Biochemist: The target is a PKD domain-containing protein from Fibrella, possibly just one domain of it: MKTLLLSCILTALLGCESFTLERRSFANCIPPSATIGATITRLQADLFLQNPSADIRSVSWDFGDSRALPQTGVRTAYSYDKAGTYLIKATLTNSCSQTALATRSITVNN

The starting binder is a nanobody: QVQLVESGGGSVQAGGSLRLSCAASGSTFSINVMGWYRQAPGKQRELVAAIFIDGFTLYADFVKGRFTISRDNAKNTVYLQMNSLKPEDTAVYYCKASEDDFYLSDTGDSYWGQGTQVTVSS

Predicted structure:
């Protein structure tokens, strides 16, 4: 069959798998990165990205509180039930589906 | 319906400056964030800067203070002042407007301009 023969010739000459070579070589994906900014007002935390890498497609926030649902976006806010120190996690995803985790401990007060 | 018209692109030598403009027209009342993205040949489109209706700004890390985003809400226009330009800033620059905080995504319900070429020569 022509498709099979063409595939075999391409494989023999190029050592196969141009598929794997082309994706990695020209995509030039840089892992996502950012730091977490926070403004604390009593029990409320206003959270935002600082100095994000250029290729961030989405951000998912974990407030370190088991009763909270994840939130998305470059900015978010959360009001805690109790004073304390919480570990904020922002999961960053780039256009290559690579992920990275930014974290920050915050303290909220009554 | 929102339409975005970009202007201000062109060619400049390294170290030079350019100012991009993007005017929004149509049903603009629901736009909460406007910004600039760029795409060089063979690379993916990337965020440059964004400005929210409340004045919050976000710059990608490569900007390093060289660019300044601003907006004129009365004219529904966003500006990108680009100083200290480098050859690696060569790209097509796209204006984007969005109603929600998904402005980092290049998918979904966002409005895009046609793009304006910026070329920085050594």
């Amino acid at each position: 069959m022509k498709t099979l023969l063409l595939s075999c010739i391409l494989t023999a000459l190029l050592g196969c798998e141009s598929f794997t070579l082309e994706r990695r070589s020209f995509a030039n994906c840089i892992p996502p990165s950012a730091t977490i900014g926070a403004t604390i007002t009593r029990l409320q935390a206003d959270l935002f990205l600082q100095n994000p890498s250029a290729d961030i497609r989405s951000v998912s926030w974990d407030f370190g509180d088991s009763r909270a649902l994840p939130q998305t976006g470059v900015r978010t806010a959360y009001s805690y039930d109790k004073a304390g120190t919480y570990l904020i996690k922002a999961t960053l995803t780039n256009s290559c589906s690579q992920t990275a985790l930014a974290t920050r401990s915050i303290t909220v007060n009554n | 319906q929102v339409q975005l018209v970009e202007s201000g692109g062109g060619s400049v030598q390294a170290g030079g400056s350019l100012r991009l403009s993007c005017a929004a027209s149509g049903s603009t009342f629901s736009i909460n964030v406007m910004g600039w993205y760029r795409q060089a040949p063979g690379k993916q489109r990337e965020l440059v800067a964004a400005i929210f209706i409340d004045g919050f700004t976000l710059y990608a890390d490569f900007v390093k203070g060289r660019f300044t985003i601003s907006r004129d809400n009365a004219k529904n226009t966003v500006y990108l002042q680009m100083n200290s330009l480098k050859p690696e800033d060569t790209a097509v620059y796209y204006c984007k407007a969005s109603e929600d905080d998904f402005y980092l995504s290049d998918t979904g319900d966002s409005y895009w301009g046609q793009g304006t070429q910026v070329t920085v020569s050594s």

Numbering sequentially along each chain, where do they meet?

Structural biologist: All structures and outcomes here are computed, and none is measured. The site spans target strands and loops. In the binder's CDR2 loop, Phe52 and Phe56 lie against target Arg75, which forms a salt bridge with binder Asp54, while binder Leu58 meets target Pro52 and Val74. In CDR3, Leu104 rests on target Ile56 and Val74, and Asp106 pairs with target Arg57. Framework residues Leu47 and Asp61 make backbone hydrogen bonds to target Ala54 and Pro52, respectively.

Biochemist: Each step mutates the parent, the best binder so far. What about p.Phe56Asp with p.Tyr103Trp?

Structural biologist: The pair is expected to reduce affinity. In the parent, Phe56 covers target Phe48 and Arg75, while Tyr103 in CDR3 only grazes target Val74. The variant cannot be placed reliably. Losing aromatic packing is a plausible cause, but this step doesn't separate the mutations.

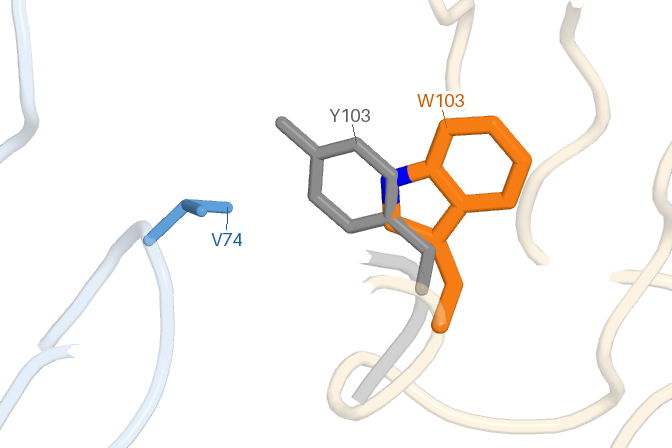
The p.Tyr103Trp mutation near target Val74, overlaid on the parent's pose, with the old side chain gray, the new one orange and target residues blue. Each close-up shows one of several predicted models, with close polar atoms joined by dashes; the text counts only contacts that most of the models share.

Biochemist: And p.Asp101Thr with p.Leu104Glu, both in CDR3?

Structural biologist: That variant underperforms in silico. The parent's Asp101 lightly touches the target from Thr72 to Arg75, and its Leu104 sits against target Ile56 and Val74. No dependable pose emerges, but glutamate's charge would probably suit that hydrophobic patch poorly. Removing the aspartate may also matter.

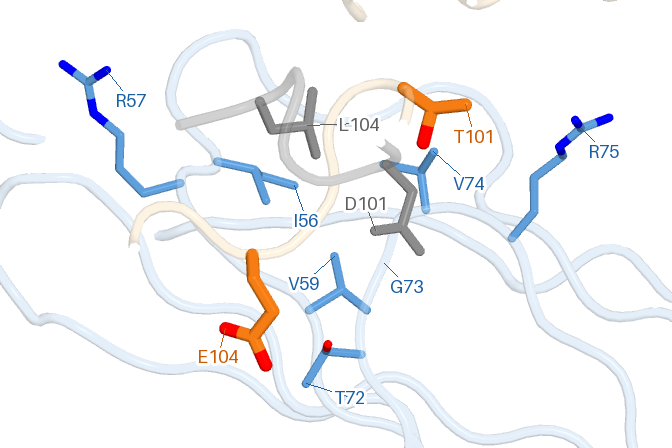
The p.Asp101Thr and p.Leu104Glu mutations on the parent's pose, with target residues including Ile56, Val74 and Arg75.

Biochemist: How about p.Tyr103Lys with p.Ser105Gly?

Structural biologist: They are predicted to be tolerated, with no real gain, so the parent stays. Binder position 103 trades a faint contact with target Val74 for one with Arg57, and position 105 goes from brushing target Arg57 to brushing Ile56. Binder Leu47 loses its hydrogen bond to target Ala54, without evident net cost.

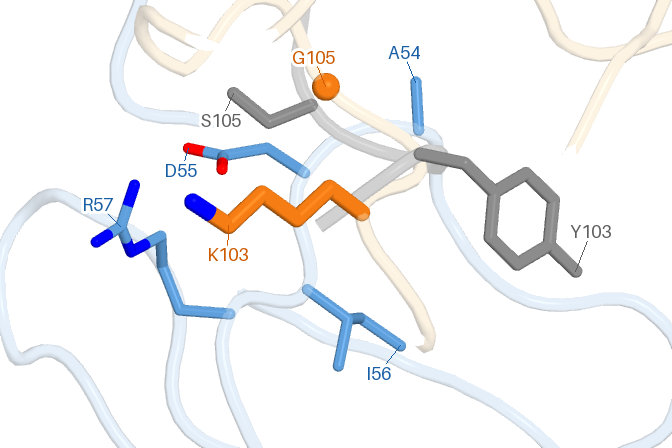
The p.Tyr103Lys and p.Ser105Gly mutations near target Ala54 through Arg57, with the parent overlaid on the new pose.

Biochemist: What do p.Phe102Asp and p.Tyr103Phe do?

Structural biologist: Together they are expected to enhance affinity greatly, and both enter the parent. Binder position 102 has no stable target contact before or after, and position 103 gives up its slight touch on target Val74, so their contacts don't explain the gain. Perhaps CDR3 settles differently, but neither mutation can be credited alone.

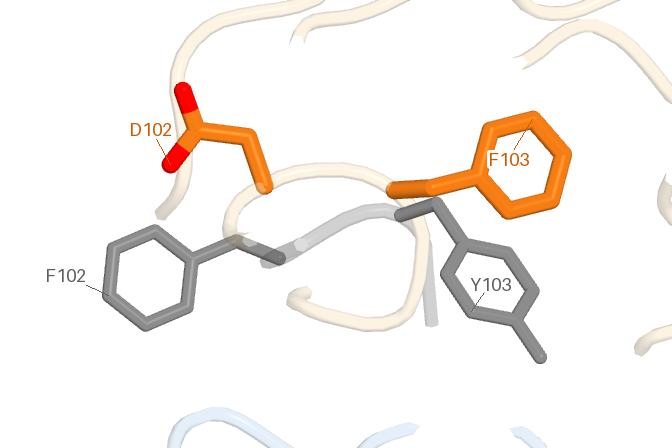
The p.Phe102Asp and p.Tyr103Phe mutations, with the previous parent overlaid on the new pose.

Biochemist: On that parent, what does p.Leu104Arg do?

Structural biologist: It is predicted to be severely damaging. In this parent, Leu104 nestles against target Pro52 and Ile56 and shares a backbone hydrogen bond with the latter. The variant has no trustworthy pose. Arginine presumably brings charge onto a nonpolar patch, close to the target's own positive Arg57.

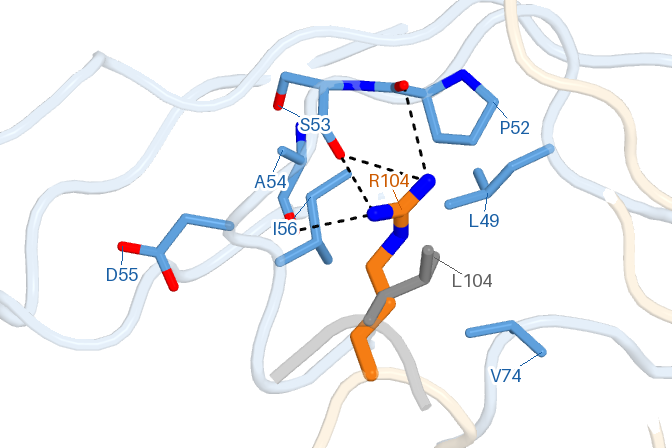
The p.Leu104Arg mutation among target residues including Leu49, Pro52, Ile56 and Val74.

Biochemist: And p.Leu104Trp?

Structural biologist: Tryptophan is expected to hurt. It keeps contact with target Ile56 and reaches Leu49, Arg57, Val59 and Val74, but leucine's packing against target Pro52 and its backbone hydrogen bond are gone. Touching more residues need not mean fitting better, and size seems to matter here alongside hydrophobicity.

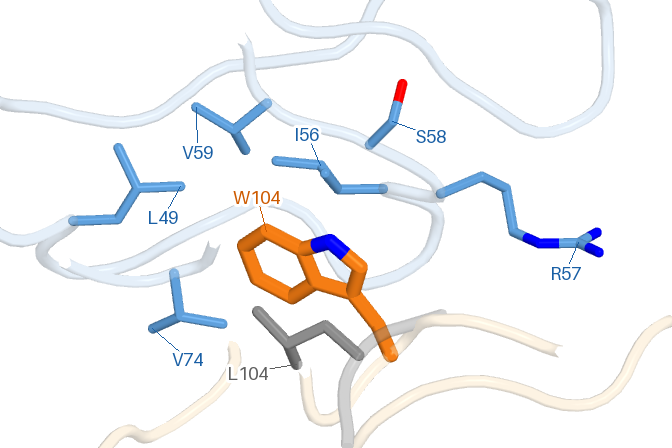
The p.Leu104Trp mutation with target Leu49, Ile56 through Val59, and Val74, the parent overlaid on the new pose.

Biochemist: What happens with p.Phe56Asp alone?

Structural biologist: In silico, it underperforms the parent. The ring that lay against target Phe48 and Arg75 gives way to a salt bridge with Arg75, and binder Asp106 regains its bridge to target Arg57, which this parent lacks. Those charge pairs apparently cannot replace the aromatic packing, perhaps because charged groups must shed water to pair.

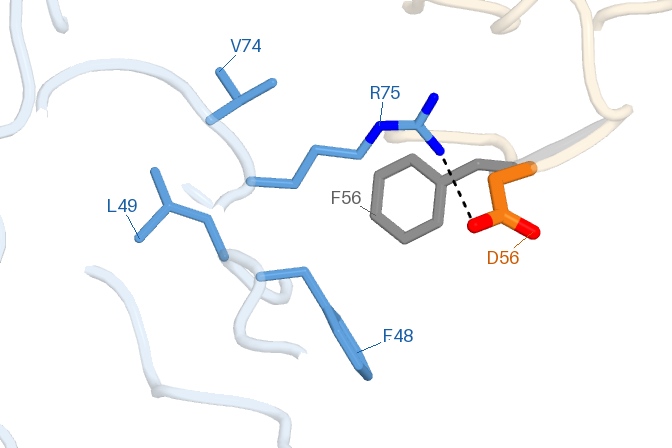
The p.Phe56Asp mutation beside target Phe48, Leu49, Val74 and Arg75.

Biochemist: What about p.Tyr59Asn in CDR2?

Structural biologist: Predicted affinity is essentially unchanged, and the parent keeps tyrosine. Either residue only skims target Asn51 and Pro52, suggesting that this ring contributes little to the interface.

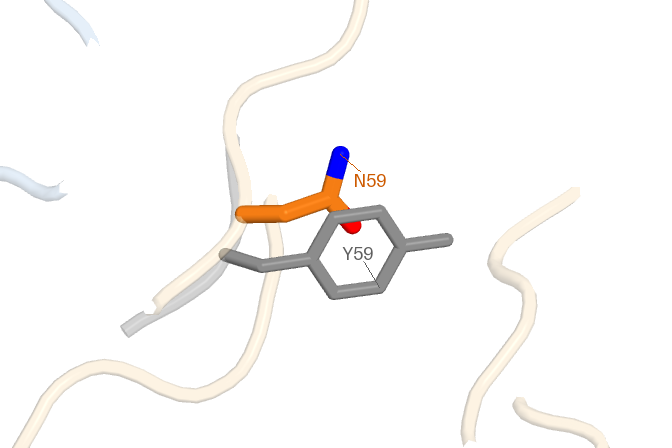
The p.Tyr59Asn mutation in close-up.

Biochemist: And p.Leu58Gln with p.Tyr59Phe?

Structural biologist: This step is expected to reduce affinity sharply. The parent's Leu58 leans on target Pro52, whereas its Tyr59 hardly reaches the target. The variant's placement is uncertain. A polar amide would plausibly match the proline ring less well than leucine does, though that mutation isn't isolated.

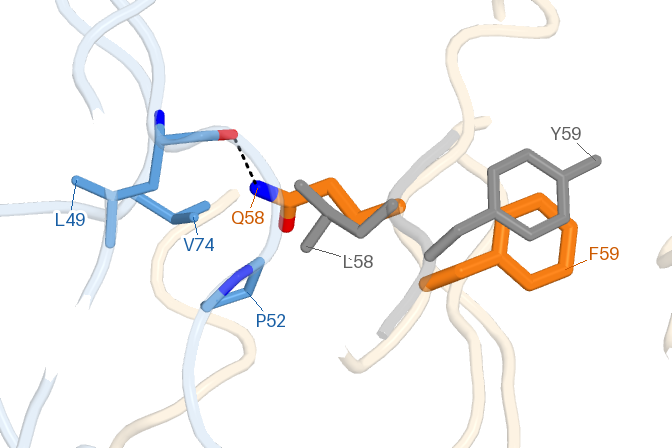
The p.Leu58Gln and p.Tyr59Phe mutations with target Leu49, Pro52 and Val74.

Biochemist: How do p.Phe52Pro and p.Phe56Thr fare?

Structural biologist: They underperform by a wide margin in silico. Both parent rings contact target Arg75, with Phe52 also meeting target Val74 and Phe56 meeting target Phe48. Without a reliable new pose, I can only infer that smaller side chains leave this surface uncovered. Proline might also distort the CDR2 backbone.

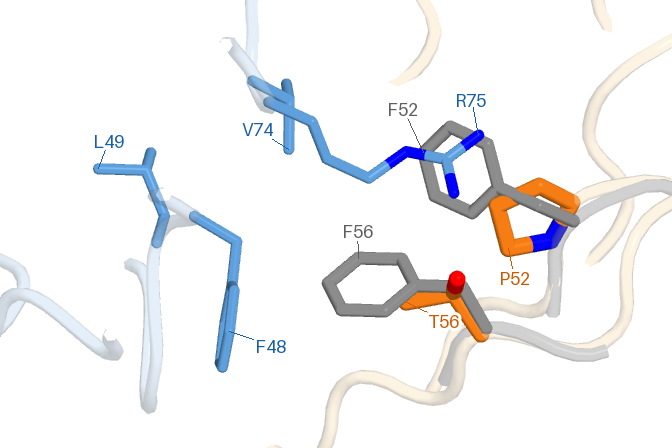
The p.Phe52Pro and p.Phe56Thr mutations on the parent's pose, with target Phe48, Leu49, Val74 and Arg75.

Biochemist: What does p.Asp54Met do?

Structural biologist: Methionine is expected to hurt badly. Binder Asp54 forms a salt bridge with target Arg75, which a neutral side chain cannot do, and no convincing pose remains. As a single mutation, this points to the aspartate as an anchor.

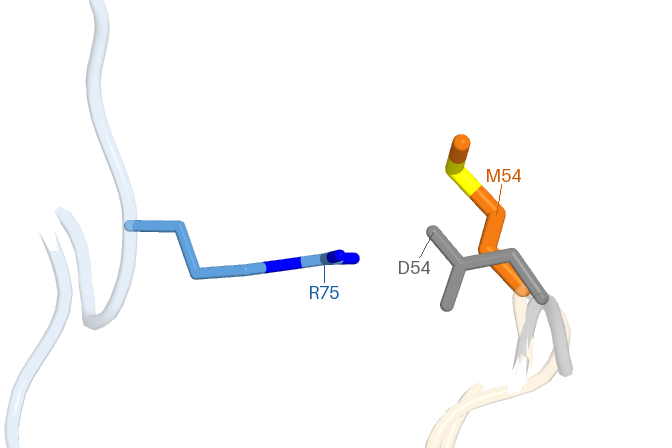
The p.Asp54Met mutation on the parent's pose, beside target Arg75.

Biochemist: And p.Phe52Asp with p.Tyr59Ser?

Structural biologist: That combination is predicted to be highly damaging. It removes the binder's Phe52 ring from target Val74 and Arg75, along with the marginal Tyr59, and leaves the binding geometry unresolved. Since position 59 tolerates asparagine, suspicion falls mainly on position 52, where a negative charge may be a poor substitute for a ring even beside arginine.

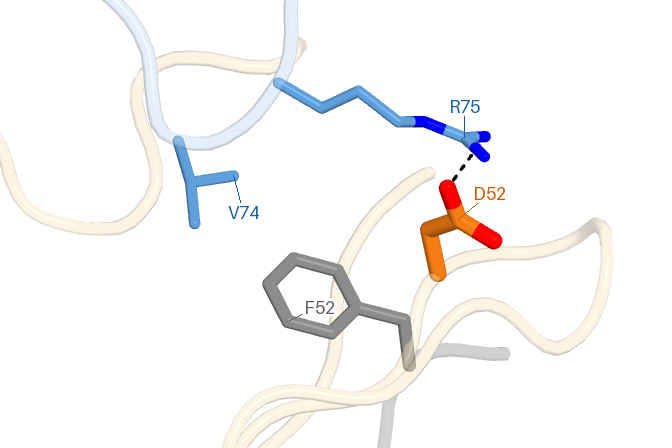
The p.Phe52Asp mutation next to target Val74 and Arg75.

Biochemist: What about p.Phe52Tyr?

Structural biologist: Tyrosine is expected to help, and it joins the parent. It touches target Val74 and Arg75 more lightly than phenylalanine does, so the contacts don't account for the improvement. It may suit a partly exposed position by keeping the ring while offering water a hydroxyl.

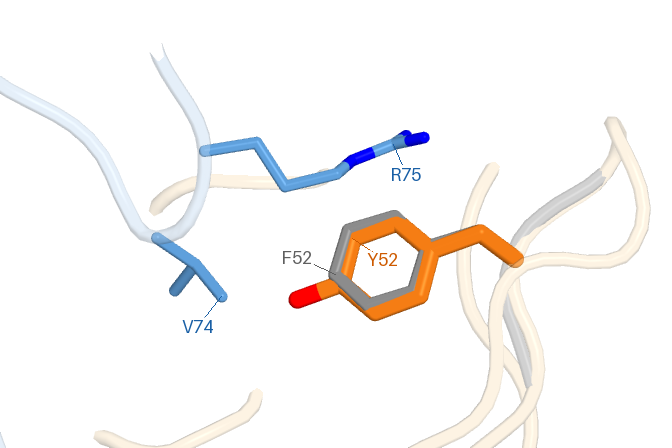
The p.Phe52Tyr mutation near target Val74 and Arg75, with the previous parent overlaid on the new pose.

Biochemist: How does p.Phe56Ile compare with that parent?

Structural biologist: It is expected to reduce affinity a great deal. Binder Phe56 lies against target Phe48 and Arg75, and the isoleucine variant finds no credible pose. Hydrophobicity alone seems insufficient: a flat ring can meet another ring and an arginine's guanidinium group in ways a branched chain cannot.

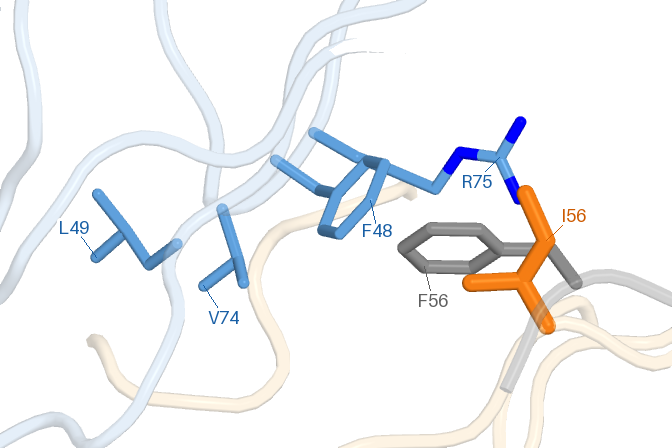
The p.Phe56Ile mutation with target Phe48, Leu49, Val74 and Arg75.

Biochemist: And p.Asp54Ser with p.Tyr59Met?

Structural biologist: The pair underperforms heavily in silico. The parent's Asp54 pairs with target Arg75, while its Tyr59 just brushes target Asn51 and Pro52. New contacts can't be assigned with confidence. Serine is polar but uncharged, so a lost salt bridge would fit both this result and p.Asp54Met, though position 59 could contribute.

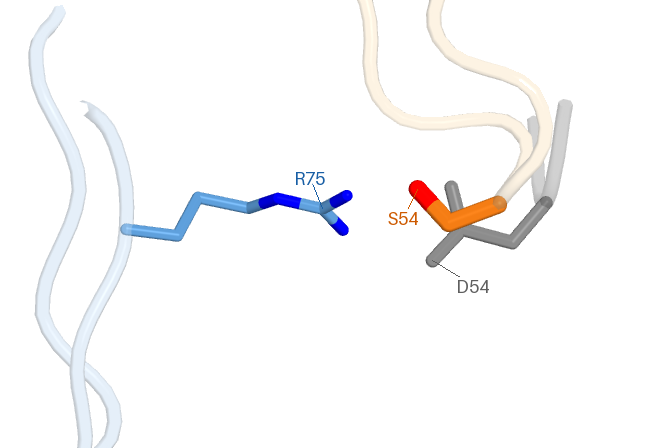
The p.Asp54Ser mutation on the parent's pose, near target Arg75.

Biochemist: What does p.Ser98Thr in CDR3 do?

Structural biologist: It is predicted to be advantageous and is carried forward. Neither residue steadily contacts the target, but the pose shifts. Binder Tyr37 loses its packing and hydrogen bond with target Ala54, and binder Leu47 leaves target Pro52. Instead, binder Glu46 and Leu47 settle against target Ala54, with Leu47 restoring its backbone hydrogen bond. The benefit looks indirect, perhaps through threonine's branch reshaping the base of CDR3.

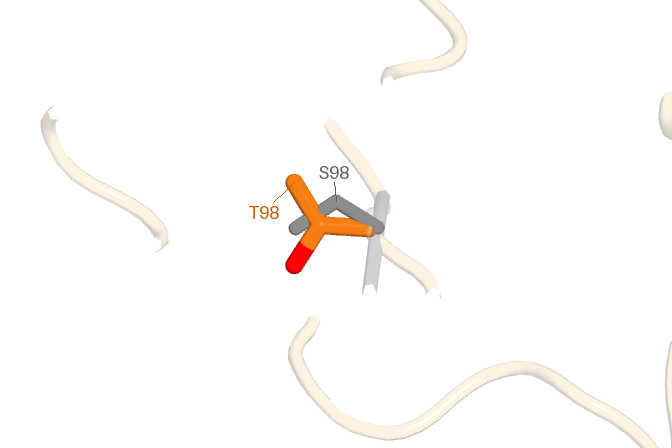
The p.Ser98Thr mutation, with the previous parent overlaid on the new pose.

Biochemist: Which design comes out best overall?

Structural biologist: The one carrying p.Phe52Tyr, p.Ser98Thr, p.Phe102Asp and p.Tyr103Phe. It far outperforms the start in silico, with a confidently predicted interface. Its sequence is: QVQLVESGGGSVQAGGSLRLSCAASGSTFSINVMGWYRQAPGKQRELVAAIYIDGFTLYADFVKGRFTISRDNAKNTVYLQMNSLKPEDTAVYYCKATEDDDFLSDTGDSYWGQGTQVTVSS

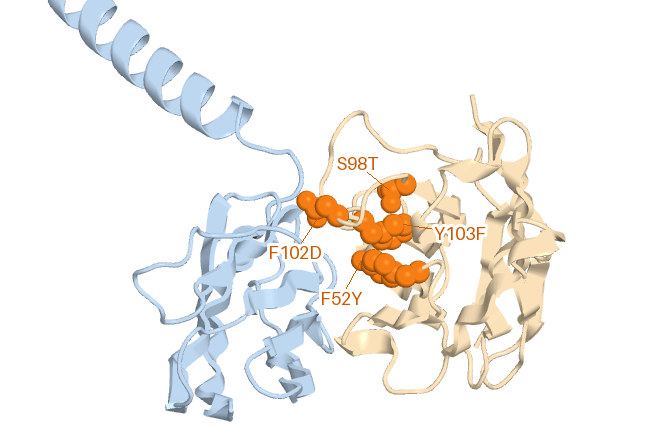
The final complex, with the target pale blue, the binder pale orange and side chains that differ from the start as orange spheres.

Biochemist: So what does this target want from a binder?

Structural biologist: The predictions favor surrounding target Arg75 with both rings and acids. In the final model, binder Tyr52 and Phe56 lie against target Val74 and Arg75, with Phe56 also reaching target Phe48. Binder Asp54 and Asp101 form salt bridges to that arginine, and binder Asp106 pairs with target Arg57.

They also favor leucine on the nonpolar patches: binder Leu58 against target Leu49, Pro52 and Val74, and binder Leu104 against target Ile56 and Val74. The framework holds the target's Asn51 to Ala54 loop, with backbone hydrogen bonds from binder Leu47 and Asp61, while binder Gln44 meets target Phe26 and hydrogen-bonds to target Ser95. Away from direct contact, the binder's Thr98 and its Asp102 and Phe103 pair are preferred.

The predictions argue against removing the rings at binder positions 52 and 56, neutralizing Asp54, putting charge or extra bulk at 104 and, less certainly, making 58 polar.